Q: The target is an Ada DNA repair metal-binding domain-containing protein from Bacteroidota, possibly just one domain of it.

Target sequence: MIYHAALGKGFAASRRLKQLIDQDKIQLAGNRKLRIYGTFDCFSGKRMKKENRVFFVSEKEAIESGYRCCKHCWCKTQRAR

Starting antibody Fv, numbered sequentially along each chain: VH: QVQLQQSGPELVRPGASVKISCKASGYTSTNIQFNWVKQRPGQGLEWIGWILLNNDVTKYNEKFKGKATLTVDKSSSTAFMQLSSLTSEDSAVYFCATRDRKGLTYWGQGTTVTVSS VL: DIVMTQAAFSNPVTLGTSASISCRSSKSLDEILGRQNYYWYLQRPGQSPQLLIYRVSKRFSGVPDRFSGSGSGTDFALRISRVEAEDVGVYYCGQSVDMLLTFGTGTKLELK

The predicted pose of the binder on its target:
């Protein structure tokens, strides 16, 4: 689990976050105050403070960290068989 | 293989309602987000809303609140959209599409709704 | 809330040359998570739309490497190198911030 705020500030932090996402080292976001996780578009809103945003590599990591799927996300992965 | 099969074309009168469907097959879970998209002849794409199959949670484009109603049937993995108080402005092709982390990755063939007097 | 604007037509292109399609959002997508919810779709004549690009610049499965996406802030672009006949259609940018989806107005790519 990576705290958004731990990546620093400014362009360097934004570049670091992009690198982690592009390398699939983080795939989900969460709100540590509400203990929910989900997709980036569920957690991309300006309403959430940066200090509350966290990142996970997998759904397994999020669940093991005590987070539940946000009801507005499609909980669990959708896939073709 | 994943498929989205939509119901056939509809010819309806002004003031009526219509209910169209989108059946999902080939998915390994019921965690499916159905999105509905309107396209009038010669026009662009307008997002109407989405609904989650497993818990019935919805989100609507404000423009379509009161016009469109989204429902699902879990047992058949089918999404429905009802359009009410039809006018000529509702004549369009309506697509269903399902979402994953990469976007709207699977699309139905579209359902043509024609509102004529 | 977020409006995505495109020119209705690209300049007509010759087969094998490159094309560029622009999209402008009414609000900045400079937040990295905002940019992660940015897409390009292609609708070929008589077909359903199909996903081409996600996360501003990532090609969807099966999309040729002649398609590339770029941009930040309010200004985004799709570039098509070595345009082929099957590239004819309408290109839509899209975004899904806060699970509210919007499409761009669409840009028609035509051959000379």
């Amino acid at each position: 689990m990576i705290y958004h705020a731990a990546l620093g500030k400014g362009f360097a932090a934004s570049r670091r976050l992009k690198q982690l996402i592009d390398q699939d080292k983080i795939q989900l976001a969460g709100n540590r105050k509400l203990r929910i996780y989900g997709t980036f578009d569920c957690f991309s809103g300006k309403r959430m403070k940066k200090e509350n945003r966290v990142f996970f590599v997998s759904e397994k990591e999020a669940i093991e960290s005590g987070y539940r799927c946000c009801k507005h996300c499609w909980c669990k992965t959708q896939r073709a068989r | 293989q994943v498929q989205l099969q939509q119901s056939g074309p509809e010819l309806v009168r002004p003031g009526a309602s219509v209910k169209i469907s989108c059946k999902a097959s080939g998915y390994t879970s019921t965690n499916i987000q159905f999105n509905w998209v309107k396209q009038r002849p010669g026009q662009g794409l307008e997002w109407i809303g989405w609904i989650l199959l497993n818990n019935d949670v919805t989100k609507y484009n404000e423009k379509f609140k009161g016009k469109a109603t989204l429902t699902v049937d879990k047992s058949s993995s089918t999404a429905f959209m009802q359009l009410s108080s039809l006018t000529s402005e509702d004549s369009a092709v309506y697509f269903c599409a399902t979402r994953d982390r990469k976007g709207l990755t699977y699309w139905g063939q579209g359902t043509t709704v024609t509102v004529s007097s | 809330d977020i409006v995505m604007t495109q020119a209705a037509f690209s300049n007509p292109v010759t087969l094998g040359t490159s094309a560029s399609i622009s999209c402008r959002s009414s609000k900045s997508l400079d937040e990295i998570l905002g940019r992660q919810n940015y897409y390009w779709y292609l609708q070929r004549p008589g077909q359903s739309p199909q996903l081409l690009i996600y996360r501003v610049s990532k090609r969807f499965s099966g999309v040729p490497d002649r398609f590339s996406g770029s941009g930040s802030g309010t200004d985004f672009a799709l570039r098509i190198s070595r345009v082929e006949a099957e590239d004819v259609g309408v290109y839509y940018c899209g975004q899904s911030v806060d699970m509210l989806l919007t499409f761009g107005t669409g840009t028609k790519l035509e051959l000379k």

A: All structures and outcomes here are computed, with each effect judged by comparing predicted interfaces rather than by measurement.

Q: With H: and L: marking the antibody's heavy and light chains, and target residues unprefixed, what comes of S to F at position H:29, I to V at L:32 and N to L at L:37?

A: H:S29 has no lasting contact, L:I32 touches L17 and K18, and L:N37 hydrogen-bonds to D41 and S44. The modelled interface improves, making this design the reference. H:F29 lies against W74 and K76, L:V32 against R53, and L:L37 against F40 and D41. Covering aromatic surface may outweigh the lost hydrogen bonds.

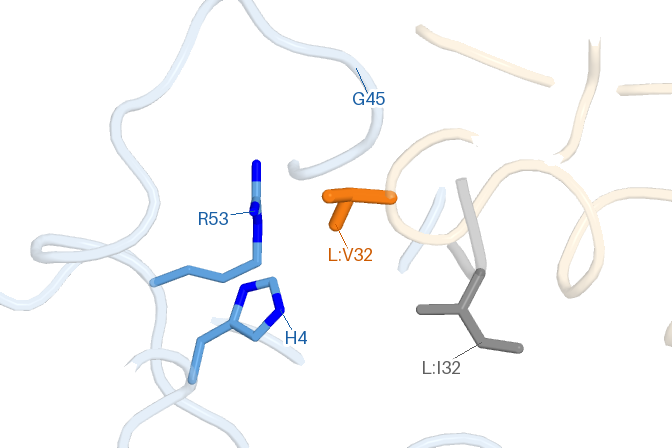
I to V at L:32 near H4, G45 and R53, with the old side chain gray (overlaid on the new pose), the new one orange and target residues blue. Here and below, any dashes link polar atoms that lie close in one sampled model; the discussion ignores those that don't recur across predictions.

Q: How about R to K at H:101, L to R at L:33 and D to A at L:98?

A: H:R101 hydrogen-bonds to Q27, L:L33 sits against F40, S44 and F55, and L:D98 bonds through its backbone to D41 and S44. Predicted affinity is far lower, and no reliable pose emerges. Placing a charge against two phenylalanines is one plausible cause.

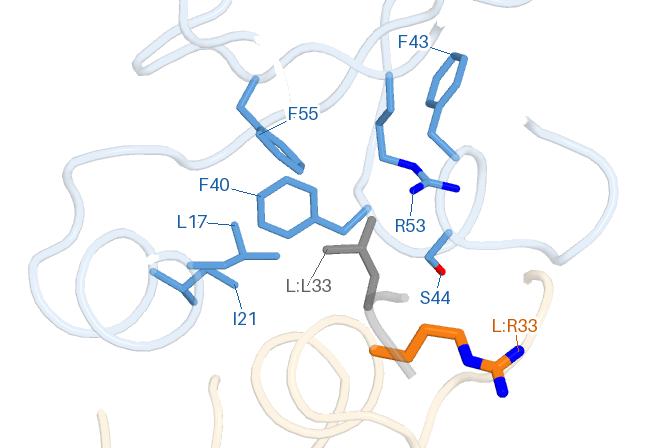
L to R at L:33, with I21, F40, F43 and F55.

Q: And F to I at H:29, L to T at L:33 and R to T at L:55?

A: H:F29 covers W74 and K76, L:L33 meets F40 and F55, and L:R55 touches I21 and forms a salt bridge with D24. The modelled interface deteriorates sharply, leaving the placement uncertain. Smaller side chains may give up several anchors at once.

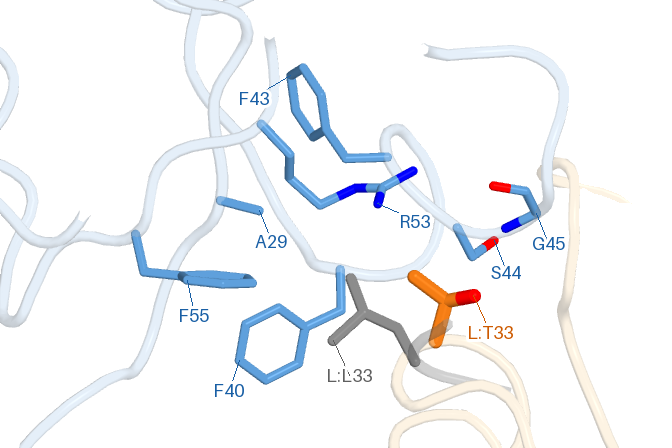
L to T at L:33, overlaid on the earlier pose, with F40, S44 and F55.

Q: What about L to I at H:52, V to L at L:97 and M to W at L:99?

A: H:L52 rests on W74, L:V97 grazes D41 and S44, and L:M99 contacts D41 and C42, with a backbone bond to D41. The predicted effect is negative. H:I52 only brushes W74, and L:L97 stays peripheral. L:W99 reaches H72 but loses the backbone bond, perhaps because its bulk shifts the loop.

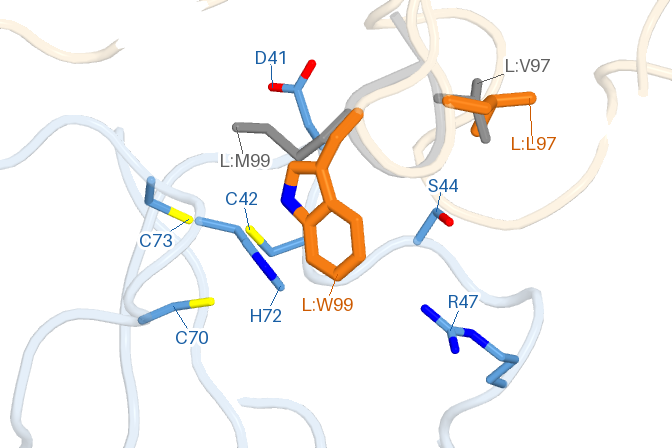
M to W at L:99 and V to L at L:97, with D41, C42, S44 and H72.

Q: What follows from F to L at H:29, L to I at L:37 and D to E at L:98?

A: The originals contact W74 and K76, F40 and D41, and D41 and S44, respectively. This set is expected to hurt. L:I37 and L:E98 keep their partners, the glutamate adding G45, but H:L29 leaves W74, and the heavy chain's hydrogen bonds to Q78 disappear. Leucine may be a poor substitute for the ring there.

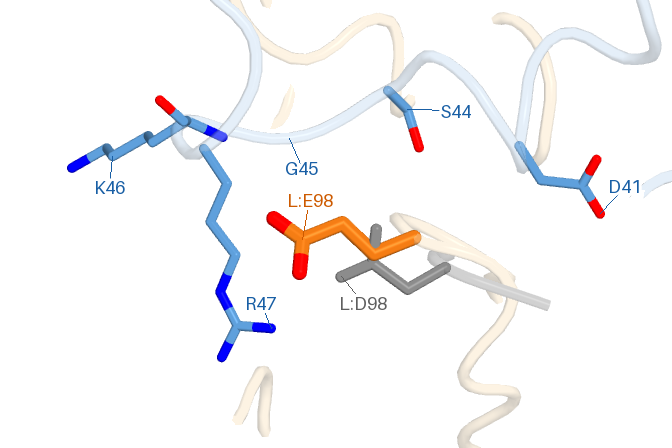
D to E at L:98, with D41, S44 and G45.

Q: Suppose the mutations are F to S at H:29 and L to P at L:37?

A: H:F29 lies on W74 and K76, and L:L37 on F40 and D41. Predicted affinity is lower. Serine finds no stable partner, proline retains only D41, and the Q78 bonds vanish. Uncovering both aromatic residues is the likely cost.

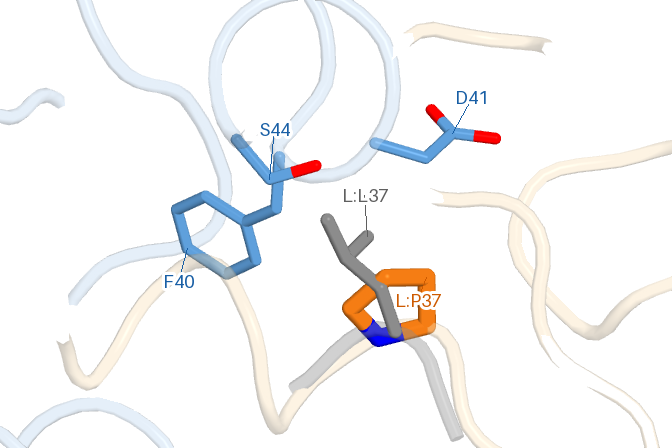
L to P at L:37, with F40, D41 and S44.

Q: What of F to S at H:29, L to N at H:52 and L to N at L:37?

A: Both heavy-chain residues touch W74, while L:L37 touches F40 and D41. The modelled interface deteriorates. H:S29 is idle, H:N52 bonds to the K71 backbone, and L:N37 recovers its bonds to D41 and S44. These polar contacts apparently cannot replace the hydrophobic packing.

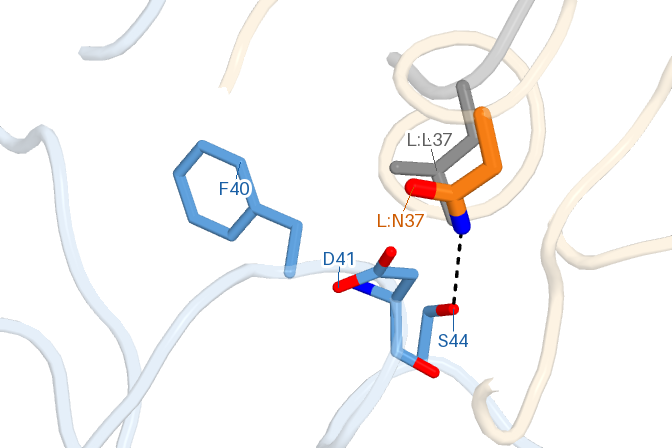
L to N at L:37, with F40, D41 and S44.

Q: How do N to H at H:54 and R to E at H:99 fare?

A: H:N54 bonds to the Q78 backbone, and H:R99 forms a salt bridge with D41. The pair is expected to hurt. H:H54 merely leans on Q78, while H:E99 brings a negative charge beside D41, probably turning attraction into repulsion.

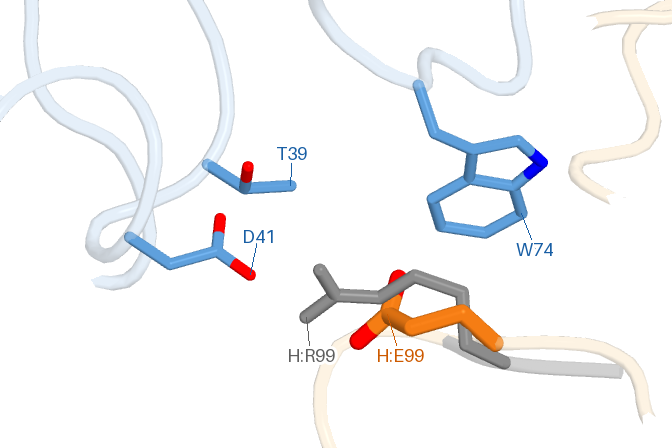
R to E at H:99, with T39, D41 and W74.

Q: And N to L at H:54, V to H at L:32 and Q to P at L:36?

A: H:N54 bonds to Q78, L:V32 touches R53, and L:Q36 meets I21 and F40. The predicted effect is negative. H:L54 loses contact, L:H32 turns to K46, and L:P36 keeps both partners. As with histidine at H:54, the missing Q78 bond may matter.

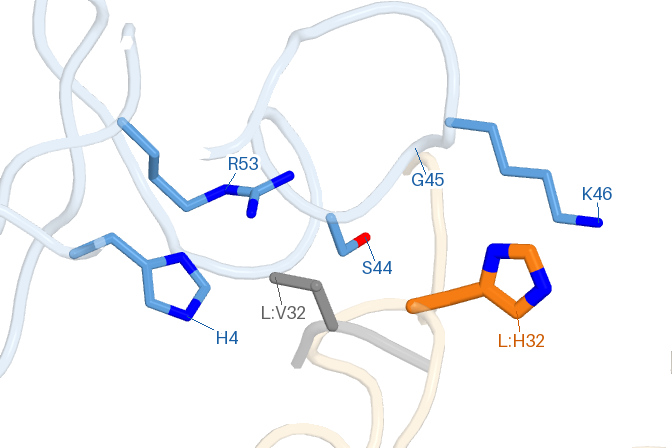
V to H at L:32, with G45, K46 and R53.

Q: What happens with G to A at L:34 and D to K at L:98?

A: L:G34 has no regular partner, and L:D98 makes backbone bonds to D41 and S44. Predicted affinity is far higher, and this becomes the reference. L:A34 skims S44, L:K98 keeps both bonds and adds G45, and L:E31 gains a salt bridge with R53. Glutamate also reached G45, so positive charge near D41 seems a better explanation than length, though alanine could contribute by steadying its loop.

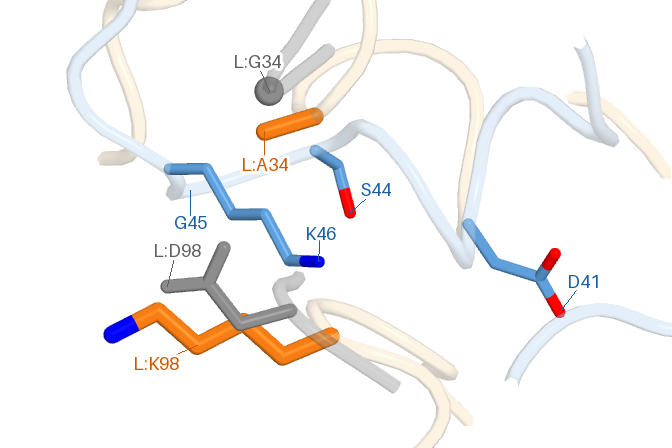
D to K at L:98 and G to A at L:34, with D41, S44 and G45.

Q: How about R to I at H:101, Q to V at L:36 and K to R at L:58?

A: H:R101 now only brushes Q27 and nearby residues, L:Q36 touches I21, and L:K58 bonds to the D22 backbone and pairs with D24. The mutations are expected to help and are carried into the reference. H:I101 settles on Q27, L:V36 on K18, and L:R58 preserves both interactions. Trading flexible polar side chains for compact hydrophobic ones may tighten the fit.

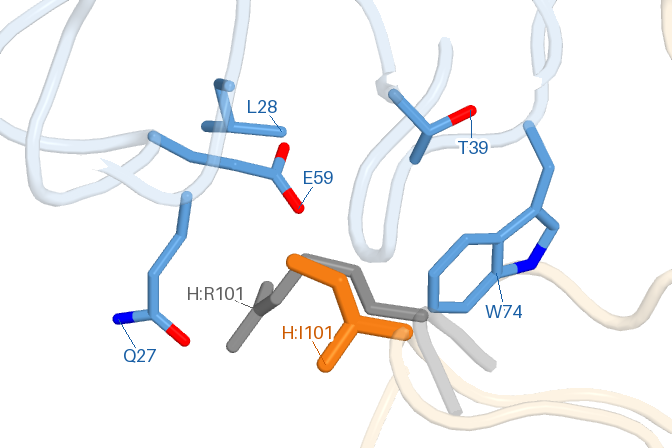
R to I at H:101, with Q27, L28, T39 and W74.

Q: What comes of N to Y at H:31, D to N at H:100 and E to M at L:31?

A: H:N31 hydrogen-bonds to C75, K76 and Q78, H:D100 grazes W74, and L:E31 bonds to G45 and pairs with R53. The predicted effect is strongly negative. H:Y31 just rests on C75, H:N100 stays marginal, and L:M31 touches S44 and R53 without bonding. Dismantling two polar networks probably explains it.

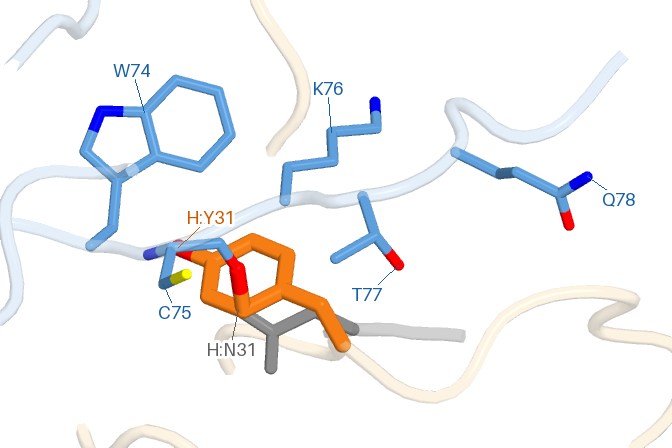
N to Y at H:31, with C75, K76 and Q78.

Q: And I to V at H:32 with R to Y at L:58?

A: H:I32 scarcely reaches W74, while L:R58 engages D22 and D24. Predicted affinity is lower. H:V32 is equally peripheral, and L:Y58 keeps the D22 bond but cannot form the D24 salt bridge, the likelier loss.

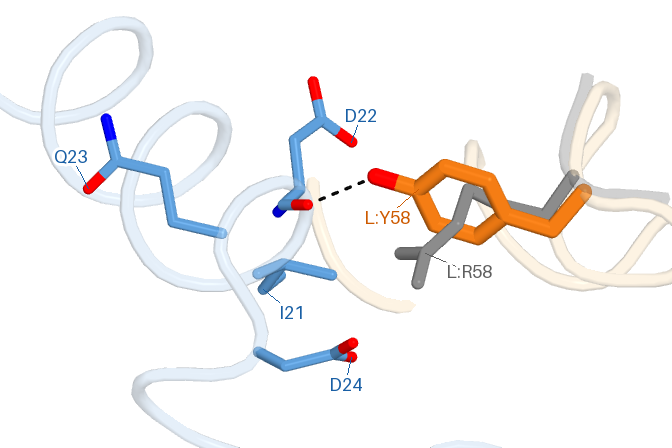
R to Y at L:58, with D22 and D24.

Q: What about I to P at H:101, L to F at L:33 and R to G at L:58?

A: H:I101 touches Q27, L:L33 meets F40, S44 and F55, and L:R58 holds D22 and D24. The modelled interface deteriorates. H:P101 shifts to W74 and L:F33 adds F43 and R53, but L:G58 contacts nothing steadily. Losing the arginine could mask any benefit from the ring.

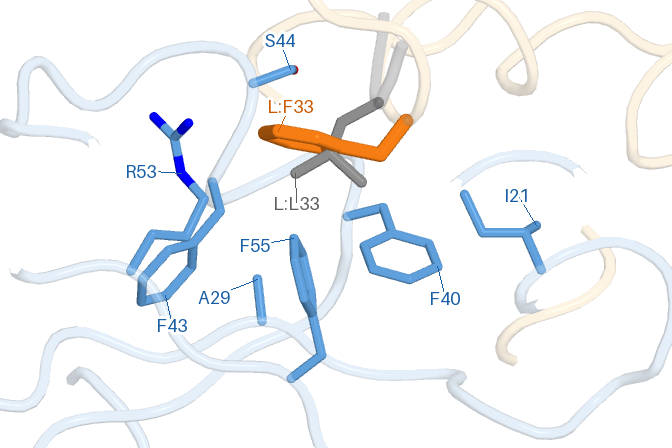
L to F at L:33, with F40, F43, R53 and F55.

Q: How do N to P at H:55, R to N at L:58 and M to S at L:99 turn out?

A: H:N55 bonds to K71 and touches R81, L:R58 holds D22 and D24, and L:M99 lies against D41, C42 and C73. They are expected to hurt badly. H:P55 moves to Q78, L:N58 hardly reaches D22, and L:S99 bonds to the H72 backbone instead. The drop likely reflects losing a hydrogen bond, a salt bridge and methionine's packing together.

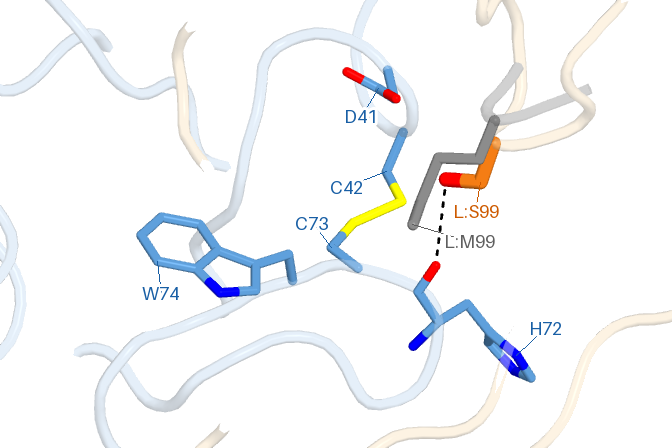
M to S at L:99, with D41, C42, H72 and C73.

Q: Which design is best overall?

A: The reference from round 11, with a confidently modelled interface and far higher predicted affinity than the start. It carries H:F29, H:I101, L:V32, L:A34, L:V36, L:L37, L:R58 and L:K98.

Final sequence: VH: QVQLQQSGPELVRPGASVKISCKASGYTFTNIQFNWVKQRPGQGLEWIGWILLNNDVTKYNEKFKGKATLTVDKSSSTAFMQLSSLTSEDSAVYFCATRDIKGLTYWGQGTTVTVSS VL: DIVMTQAAFSNPVTLGTSASISCRSSKSLDEVLARVLYYWYLQRPGQSPQLLIYRVSRRFSGVPDRFSGSGSGTDFALRISRVEAEDVGVYYCGQSVKMLLTFGTGTKLELK

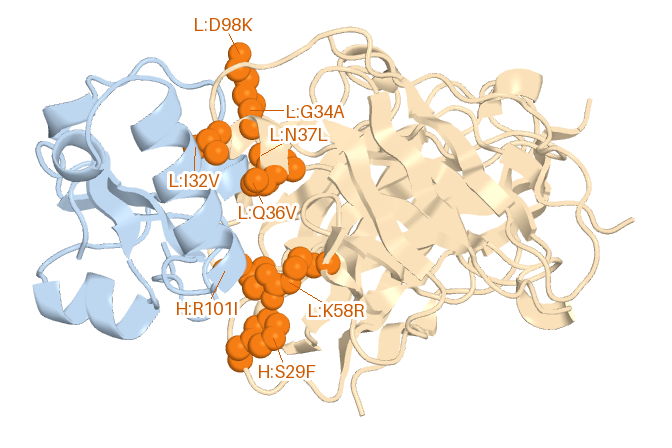
The final complex, with the target pale blue, the binder pale orange and side chains that differ from the start as orange spheres.

Q: What does this target want from a binder?

A: The mutations came in groups, so individual roles are inferred. The predictions favor hydrophobic cover for its aromatic residues: H:F29 and H:L52 on W74, and L:L33 and L:L37 on F40, with L:M99 against C42 and C73. They favor positive side chains near acidic ones, H:R99 and L:K98 by D41 and L:R55 and L:R58 by D24, plus L:E31 opposite R53. Asparagines at H:31, H:54 and H:55 suit the exposed backbone between K71 and Q78.

They disfavor negative charge beside D41, neutral replacements at L:58, small or polar residues on the aromatic patches, and trading those asparagines' hydrogen bonds for bulk or proline.